The target is a PRC-barrel domain-containing protein from Caldicellulosiruptor.

Target sequence: MQVSFKRLKGRTAVLVDGRFLGNICNMFFLDSNIHGFQIQKNAIFRVPSNIYILANDVESVNNELLIVSRSVLYIEQSYLVKADEILSKEVIGEGGNLIGIVDDILFDSESLKITGYEVVESIWSYIKNKKIILSPEEIILKENKILS

Starting minibinder sequence: MTERERDRDRRLRRFFSRLERRTKRQAAERAARGEANPEEDAMLDVLEGAGQTLSIDDQLDVLRRARPELDRLEQ

Modelled complex:
């Protein structure tokens, strides 16, 4: 099943027994493989404790809910791409021409692999609900730009 | 307004700011090639003025109510 990170962001994460963990705030991946999620555990006045979900501990996920077997207090993330930083990045095509701006990241709920990037070329395209979907094989992630 | 709604609003503003800059850059590049589109330029001017006083949602409503020329601008 295809999942939208933009839709999933801010949604609920729960343990398999139904206990509330918090709200999804980020997703970490490398080479299109999702390594984990970051959960913001609500505290008084949004002074958060952050917890993390390893990909292997995901029981199920859709656009509305993340169900997991356990959480951890730390994930090594220095080498991982952070989905929240990819949203709104510019996509550069061959020859250096600008393709558009990332509006969403799509992934498969069973394999936990990135399946596509939704890209919007202009304000006019956005108003018309006109988007391009680029596969992970069509882009290269760089520090400040996405190359296509 | 909840914190979740504030987060969504901040992300939306960031997204549209970058998208607007890109759209203006494309229009300027077309103008430099002698391919300026007066309808596009007029709508960008409206958006720039509205952006000083209107929320992103209200700015989008202004553009959506614009004449059917929106359907011709990206082609």
């Amino acid at each position: 099943m295809q999942v939208s990170f933009k839709r999933l962001k801010g949604r609920t994460a729960v343990l398999v027994d139904g206990r509330f963990l918090g709200n999804i705030c980020n997703m970490f991946f490398l080479d299109s493989n999702i390594h984990g999620f970051q959960i913001q555990k609500n505290a008084i006045f949004r002074v958060p404790s952050n917890i993390y979900i390893l990909a292997n501990d995901v029981e199920s996920v859709n656009n509305e809910l993340l169900i997991v077997s356990r959480s951890v207090l730390y994930i090594e993330q220095s080498y991982l791409v952070k989905a929240d930083e990819i949203l709104s990045k510019e996509v550069i095509g061959e020859g250096g021409n600008l393709i558009g701006i990332v509006d969403d990241i799509l992934f498969d709920s069973e394999s936990l692999k990135i399946t596509g990037y939704e890209v919007v070329e202009s304000i006019w395209s956005y108003i018309k609900n006109k988007k391009i979907i680029l596969s992970p094989e069509e882009i290269i992630l760089k520090e400040n730009k996405i190359l296509s | 307004m909840t914190e979740r709604e504030r987060d969504r609003d901040r992300r939306l503003r960031r997204f549209f700011s970058r998208l607007e800059r890109r759209t203006k850059r494309q229009a300027a590049e077309r103008a430099a090639r002698g391919e300026a589109n007066p309808e596009e330029d007029a709508m960008l001017d409206v958006l720039e003025g509205a952006g000083q006083t209107l929320s992103i949602d209200d700015q989008l409503d202004v553009l959506r109510r614009a004449r059917p020329e929106l359907d011709r601008l990206e082609q």

All structures and binding outcomes here are computed predictions, not measurements.

The first variant is E40D/L73A. In the starting design, which serves as the initial reference, binder E40 (helix 2) and L73 (helix 3) both lie against target W124, and E40 also hydrogen-bonds to it. Predicted binding is much weaker, and no reliable bound arrangement emerges. Shortening both side chains may uncover the tryptophan, though their effects cannot be separated.

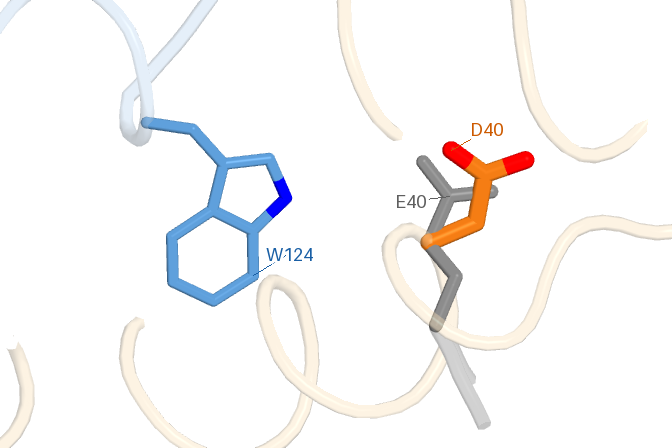
E40D beside target W124, with the old side chain in gray, the new one in orange and the target in blue. Here and below, any dashes link polar atoms that lie close in one sampled model; the text counts only contacts that most of the models share.

F16S/T23S changes helix 1, where F16 has no steady target contact and T23 touches target W124 and hydrogen-bonds to the I123 backbone. The calculation strongly disfavors the pair and cannot place the binder with confidence. Both serines remove nonpolar surface, which may matter to the interface or to the binder's own fold.

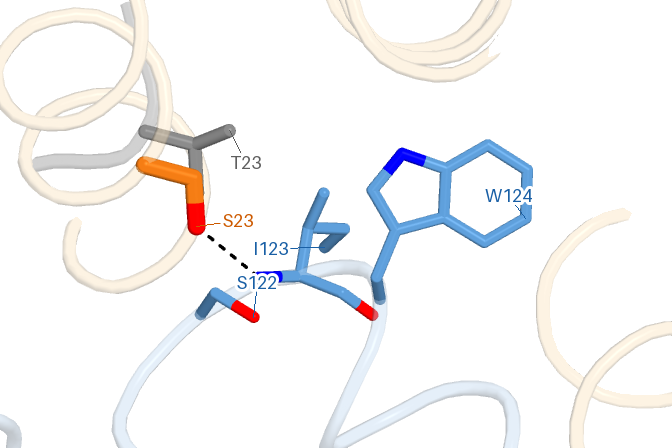
T23S with target S122, I123 and W124.

F15Y/S55P alters a helix 1 residue that rests on target I101, D103, V120 and Y126, along with a loop residue that has no lasting target contact. The modelled interaction gets much stronger, and this variant becomes the reference. Y15 keeps I101, D103 and Y126, trades V120 for S88, and hydrogen-bonds to D103. That bond is a plausible source of the gain, although P55, which stays off the target, could help by stiffening its loop. Binder L47 also gains contact with target W124, while E40 loses its hydrogen bond there.

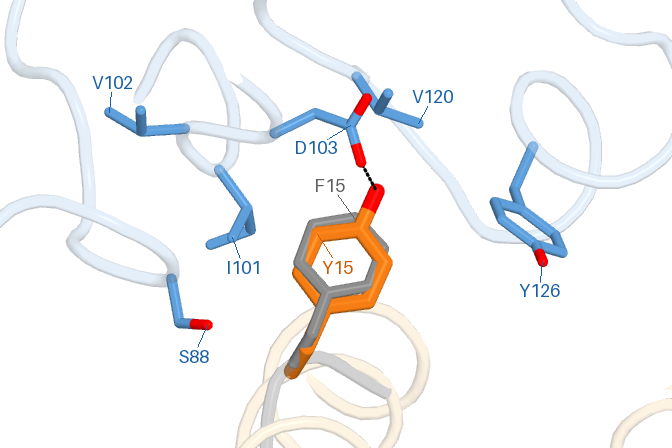
F15Y among target S88, I101, D103, V120 and Y126.

T23S now comes alone. In the reference, binder T23 sits against target S122, I123 and W124 and bonds to the I123 backbone. Predicted binding is weaker. Serine keeps the hydrogen bond and the I123 contact but loses S122 and W124, suggesting that threonine's methyl group supplies useful packing.

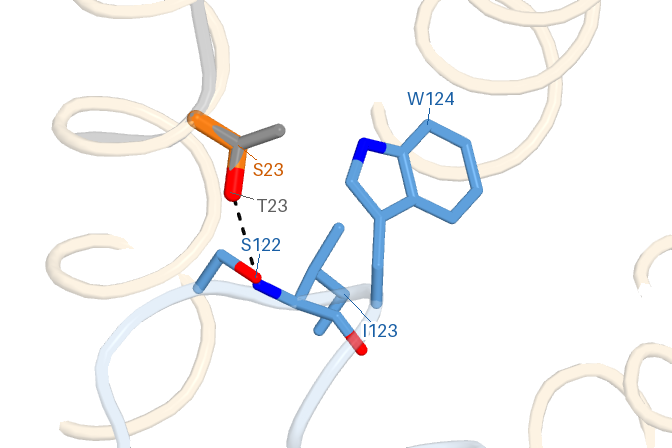
T23S next to target S122, I123 and W124.

L44F/L70A replaces two binder leucines: L44 on helix 2 touches target W124, and L70 on helix 3 touches W124, I127 and K128. This variant is heavily disfavored by the calculation, with no dependable model of the complex. Phenylalanine may crowd the tryptophan, alanine may leave a gap, or both.

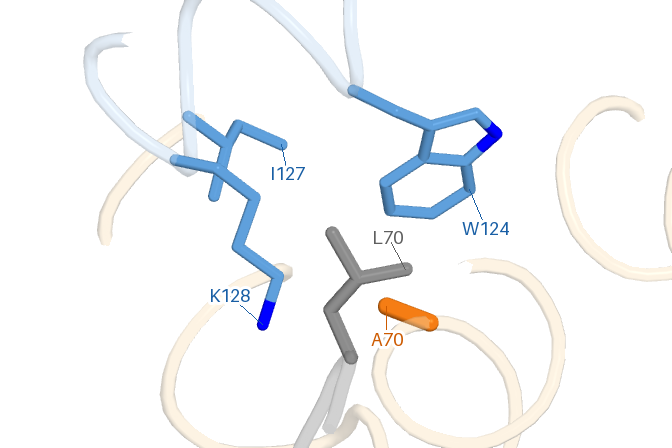
L70A with target W124, I127 and K128.

R18A/E20F removes two charges from helix 1. Binder R18 touches target I101, bonds to the S88 backbone and forms a salt bridge with E143, but lies near the positive K89; E20 rests on target I123. Predicted binding is stronger, and both substitutions pass into the reference. A18 still touches I101, F20 meets I123, and binder R22 gains a salt bridge with target E90 and contact with I101. Less repulsion from K89 and a nonpolar partner for I123 could each contribute.

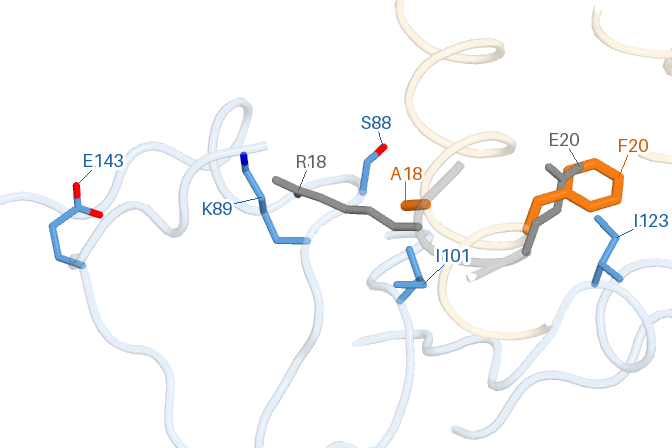
R18A/E20F with target S88, K89, I101, I123 and E143.

R21E reverses a charge at a helix 1 position with no persistent target contact. The modelled interaction is essentially unchanged, so the reference stays. E21 does not engage the target either, which probably explains the tolerance.

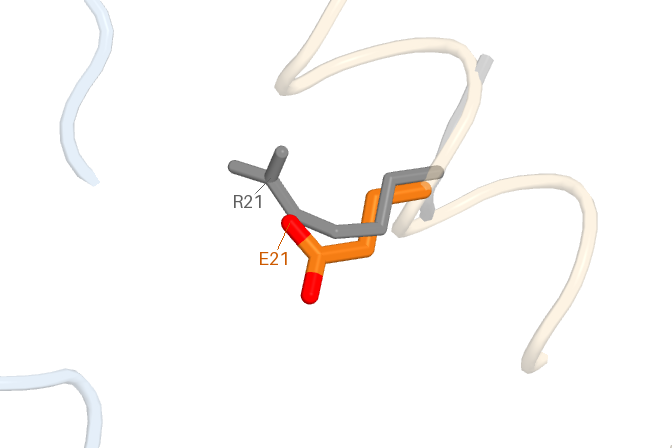
R21E, with no target residue near enough to draw.

R4H/Y15T changes binder R4, which lies near the like-charged target R11, and Y15, which bonds to target D103 and touches S88, I101 and Y126. Predicted binding becomes far weaker. H4 gains hydrogen bonds to target R11 and the K9 backbone, but T15 is left with only a hydrogen bond to S88. Losing the aromatic ring and its bond to D103 likely outweighs anything the histidine adds.

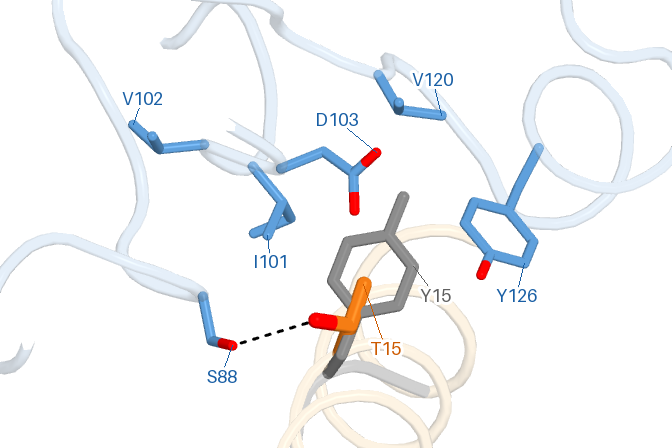
Y15T among target S88, I101, D103, V120 and Y126.

R11D reverses the charge of the binder's own R11, on helix 1, which lies against the positive target K9. The calculation favors it, making this the new reference. D11 forms a salt bridge with K9. Turning repulsion into attraction appears to be worth more than the new like-charge pairings, of D11 with target D84 and of binder R10 with K9.

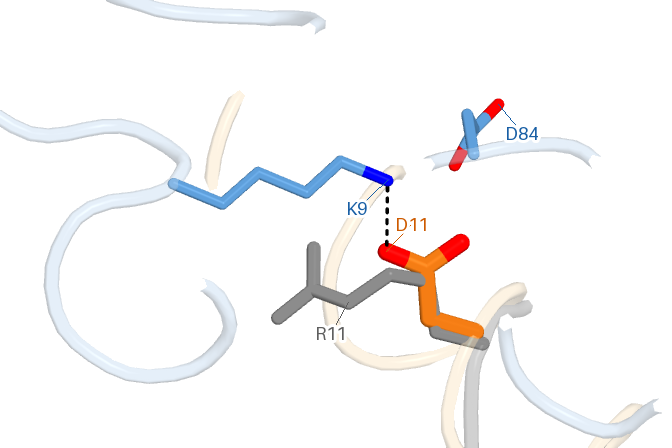
R11D with target K9 and D84.

L19Y enlarges a helix 1 leucine nestled among target I101, V120, S122, I123 and Y126. The modelled interaction gets much weaker, and the binder's placement becomes uncertain. This largely nonpolar pocket probably lacks room for the ring and a partner for its hydroxyl.

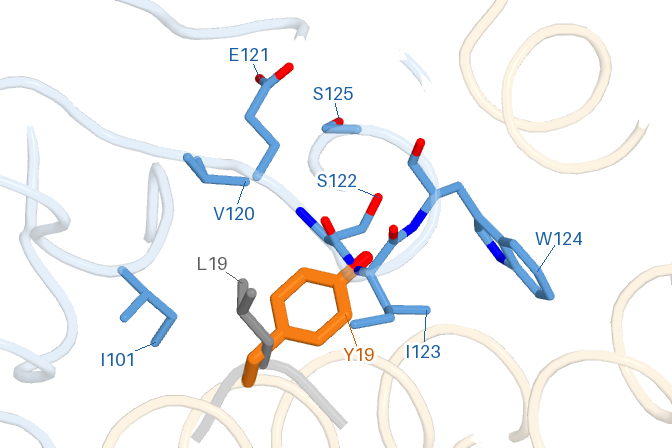
L19Y overlaid on the reference pose, with target I101, V120, S122, I123 and W124.

Y15F/R22V removes the hydroxyl that bonds to target D103 and replaces a well-connected helix 1 arginine. Binder R22 pairs with target E90, bonds to the backbones of L98, I99 and E121, and touches L98, G100 and I101. Predicted binding is about the same, and the reference is kept. F15 retains aromatic packing, while V22 touches E90, L98 and I101. Binder R21 now pairs with E90 and binder Q26 bonds to the E121 backbone, which may compensate. The tyrosine's hydrogen bond thus seems dispensable, at least in this combination.

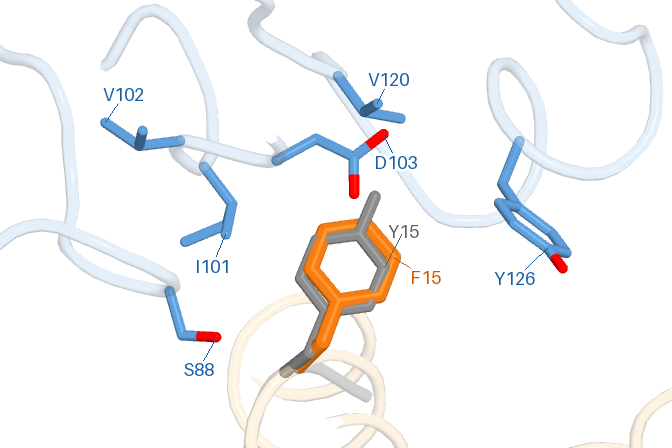
Y15F among target S88, I101, D103, V120 and Y126.

L19V/F20N changes the binder leucine in the pocket between target I101 and Y126, and the phenylalanine on target I123. The pair is strongly disfavored by the calculation, which finds no convincing complex. Valine may underfill the pocket and asparagine is a poor match for isoleucine; both are also weak helix formers.

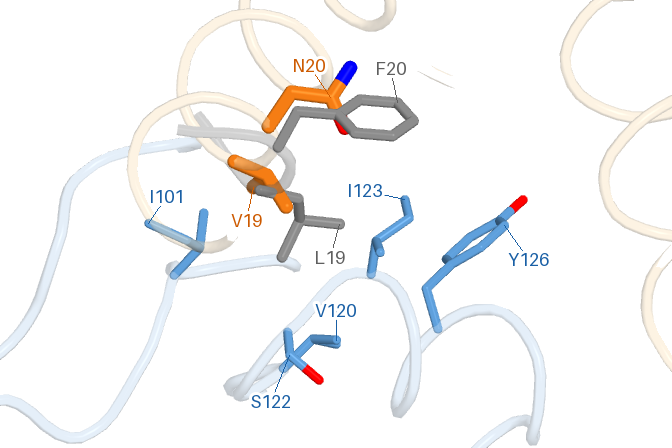
L19V/F20N overlaid on the reference pose, with target I101, V120, S122, I123 and Y126.

F20W/T23E alters two binder residues that touch target I123, with T23 also bonding to its backbone and meeting S122 and W124. Predicted binding is far weaker, and no trustworthy contacts can be read. Given the earlier cost of serine at 23, a long, charged glutamate is a likely culprit, but the bulkier W20 may share the blame.

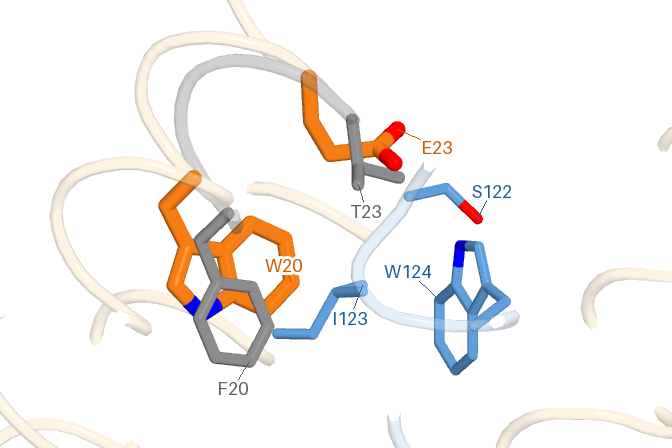
F20W/T23E with target S122, I123 and W124.

R22K/R25N replaces the helix 1 arginines that form salt bridges with target E90; R22 also bonds to the L98, I99 and E121 backbones. The modelled interaction gets weaker. K22 still lies along the target but keeps only the E121 hydrogen bond, and N25 makes no steady contact. Unlike in the variant containing V22, no salt bridge to E90 remains, which may explain the difference.

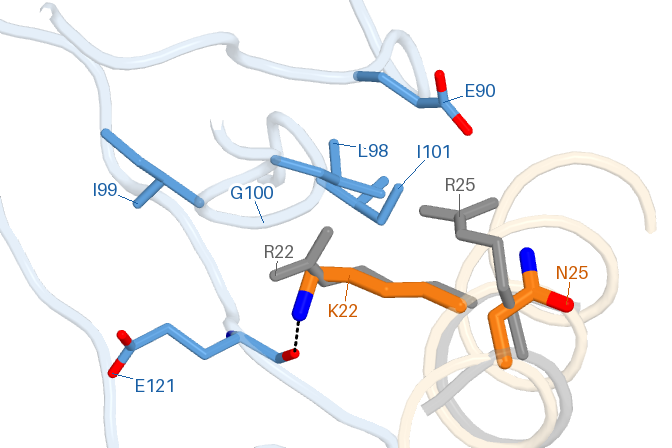
R22K/R25N with target E90, L98, I99, G100, I101 and E121.

E3R/M43L changes binder E3 on helix 1, which only grazes target Q40, and M43 on helix 2, which contacts target W124. The calculation shows no real preference, and the reference stands. L43 keeps the W124 contact, as suits a conservative substitution. R3 hydrogen-bonds to Q40, but a bond at the edge of the interface may add little.

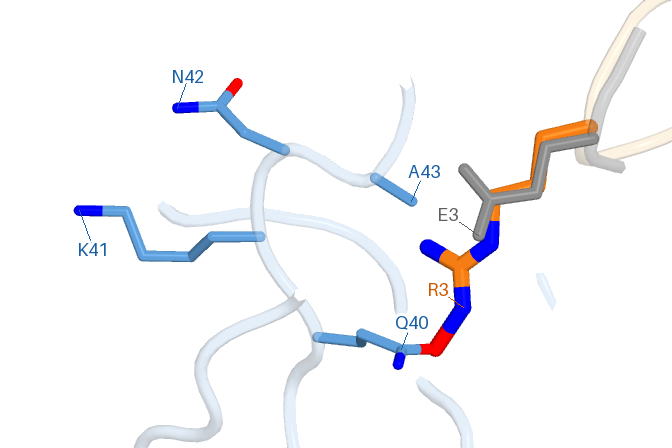
E3R near target Q40, K41, N42 and A43.

L19W/E40I replaces the binder leucine enclosed by target I101, V120, S122, I123 and Y126, and a glutamate now only brushing target W124. Predicted binding is much weaker, with no well-defined binding mode. As with tyrosine, an oversized ring at 19 is the likely cause, though E40I is not tested alone.

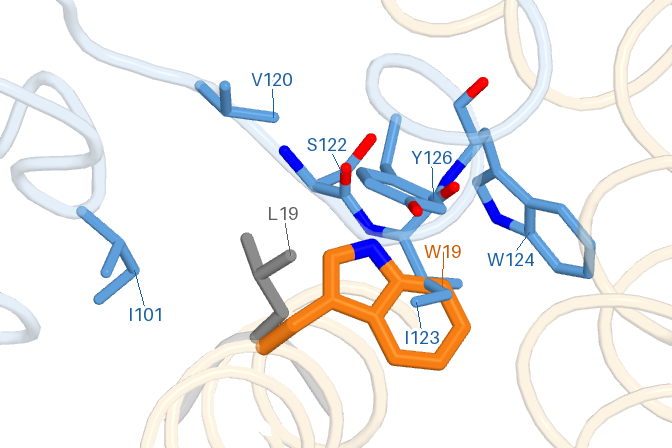
L19W overlaid on the reference pose, with target I101, V120, S122, I123, W124 and Y126.

The best design overall carries R11D/F15Y/R18A/E20F/S55P, and its predicted binding is much stronger than that of the starting design.

Final sequence: MTERERDRDRDLRRYFSALFRRTKRQAAERAARGEANPEEDAMLDVLEGAGQTLPIDDQLDVLRRARPELDRLEQ

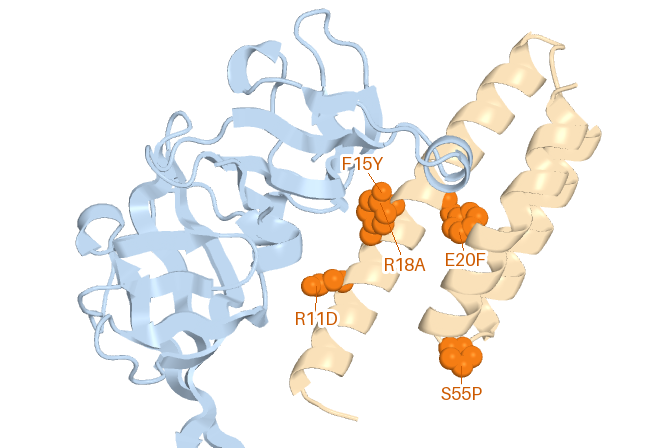
The whole final complex, with the target in pale blue, the binder in pale orange and side chains that differ from the start as orange spheres.

The predictions favor a binder whose helix 1 fits closely onto the nonpolar patch of target I101, V120, I123 and Y126. They favor an aromatic ring at binder position 15, leucine at 19, and threonine at 23, which combines packing with a bond to the target backbone. Alanine at 18 and phenylalanine at 20 are favored as a pair. From helices 2 and 3, aliphatic side chains at 43, 44, 47, 63 and 70 cover target W124 and I127.

Around this core, the calculation prefers complementary charge: an acid at binder position 11 facing target K9, and arginine within reach of target E90, supplied here by 22 and 25. Positions 3 and 21 appear tolerant. The predictions argue against large rings at 19 and serine at 23. Less certainly, since these changes come in pairs, they also argue against shrinking 15 or 19, placing a charge at 23, disturbing the packing around target W124, and leaving target E90 without a positive partner.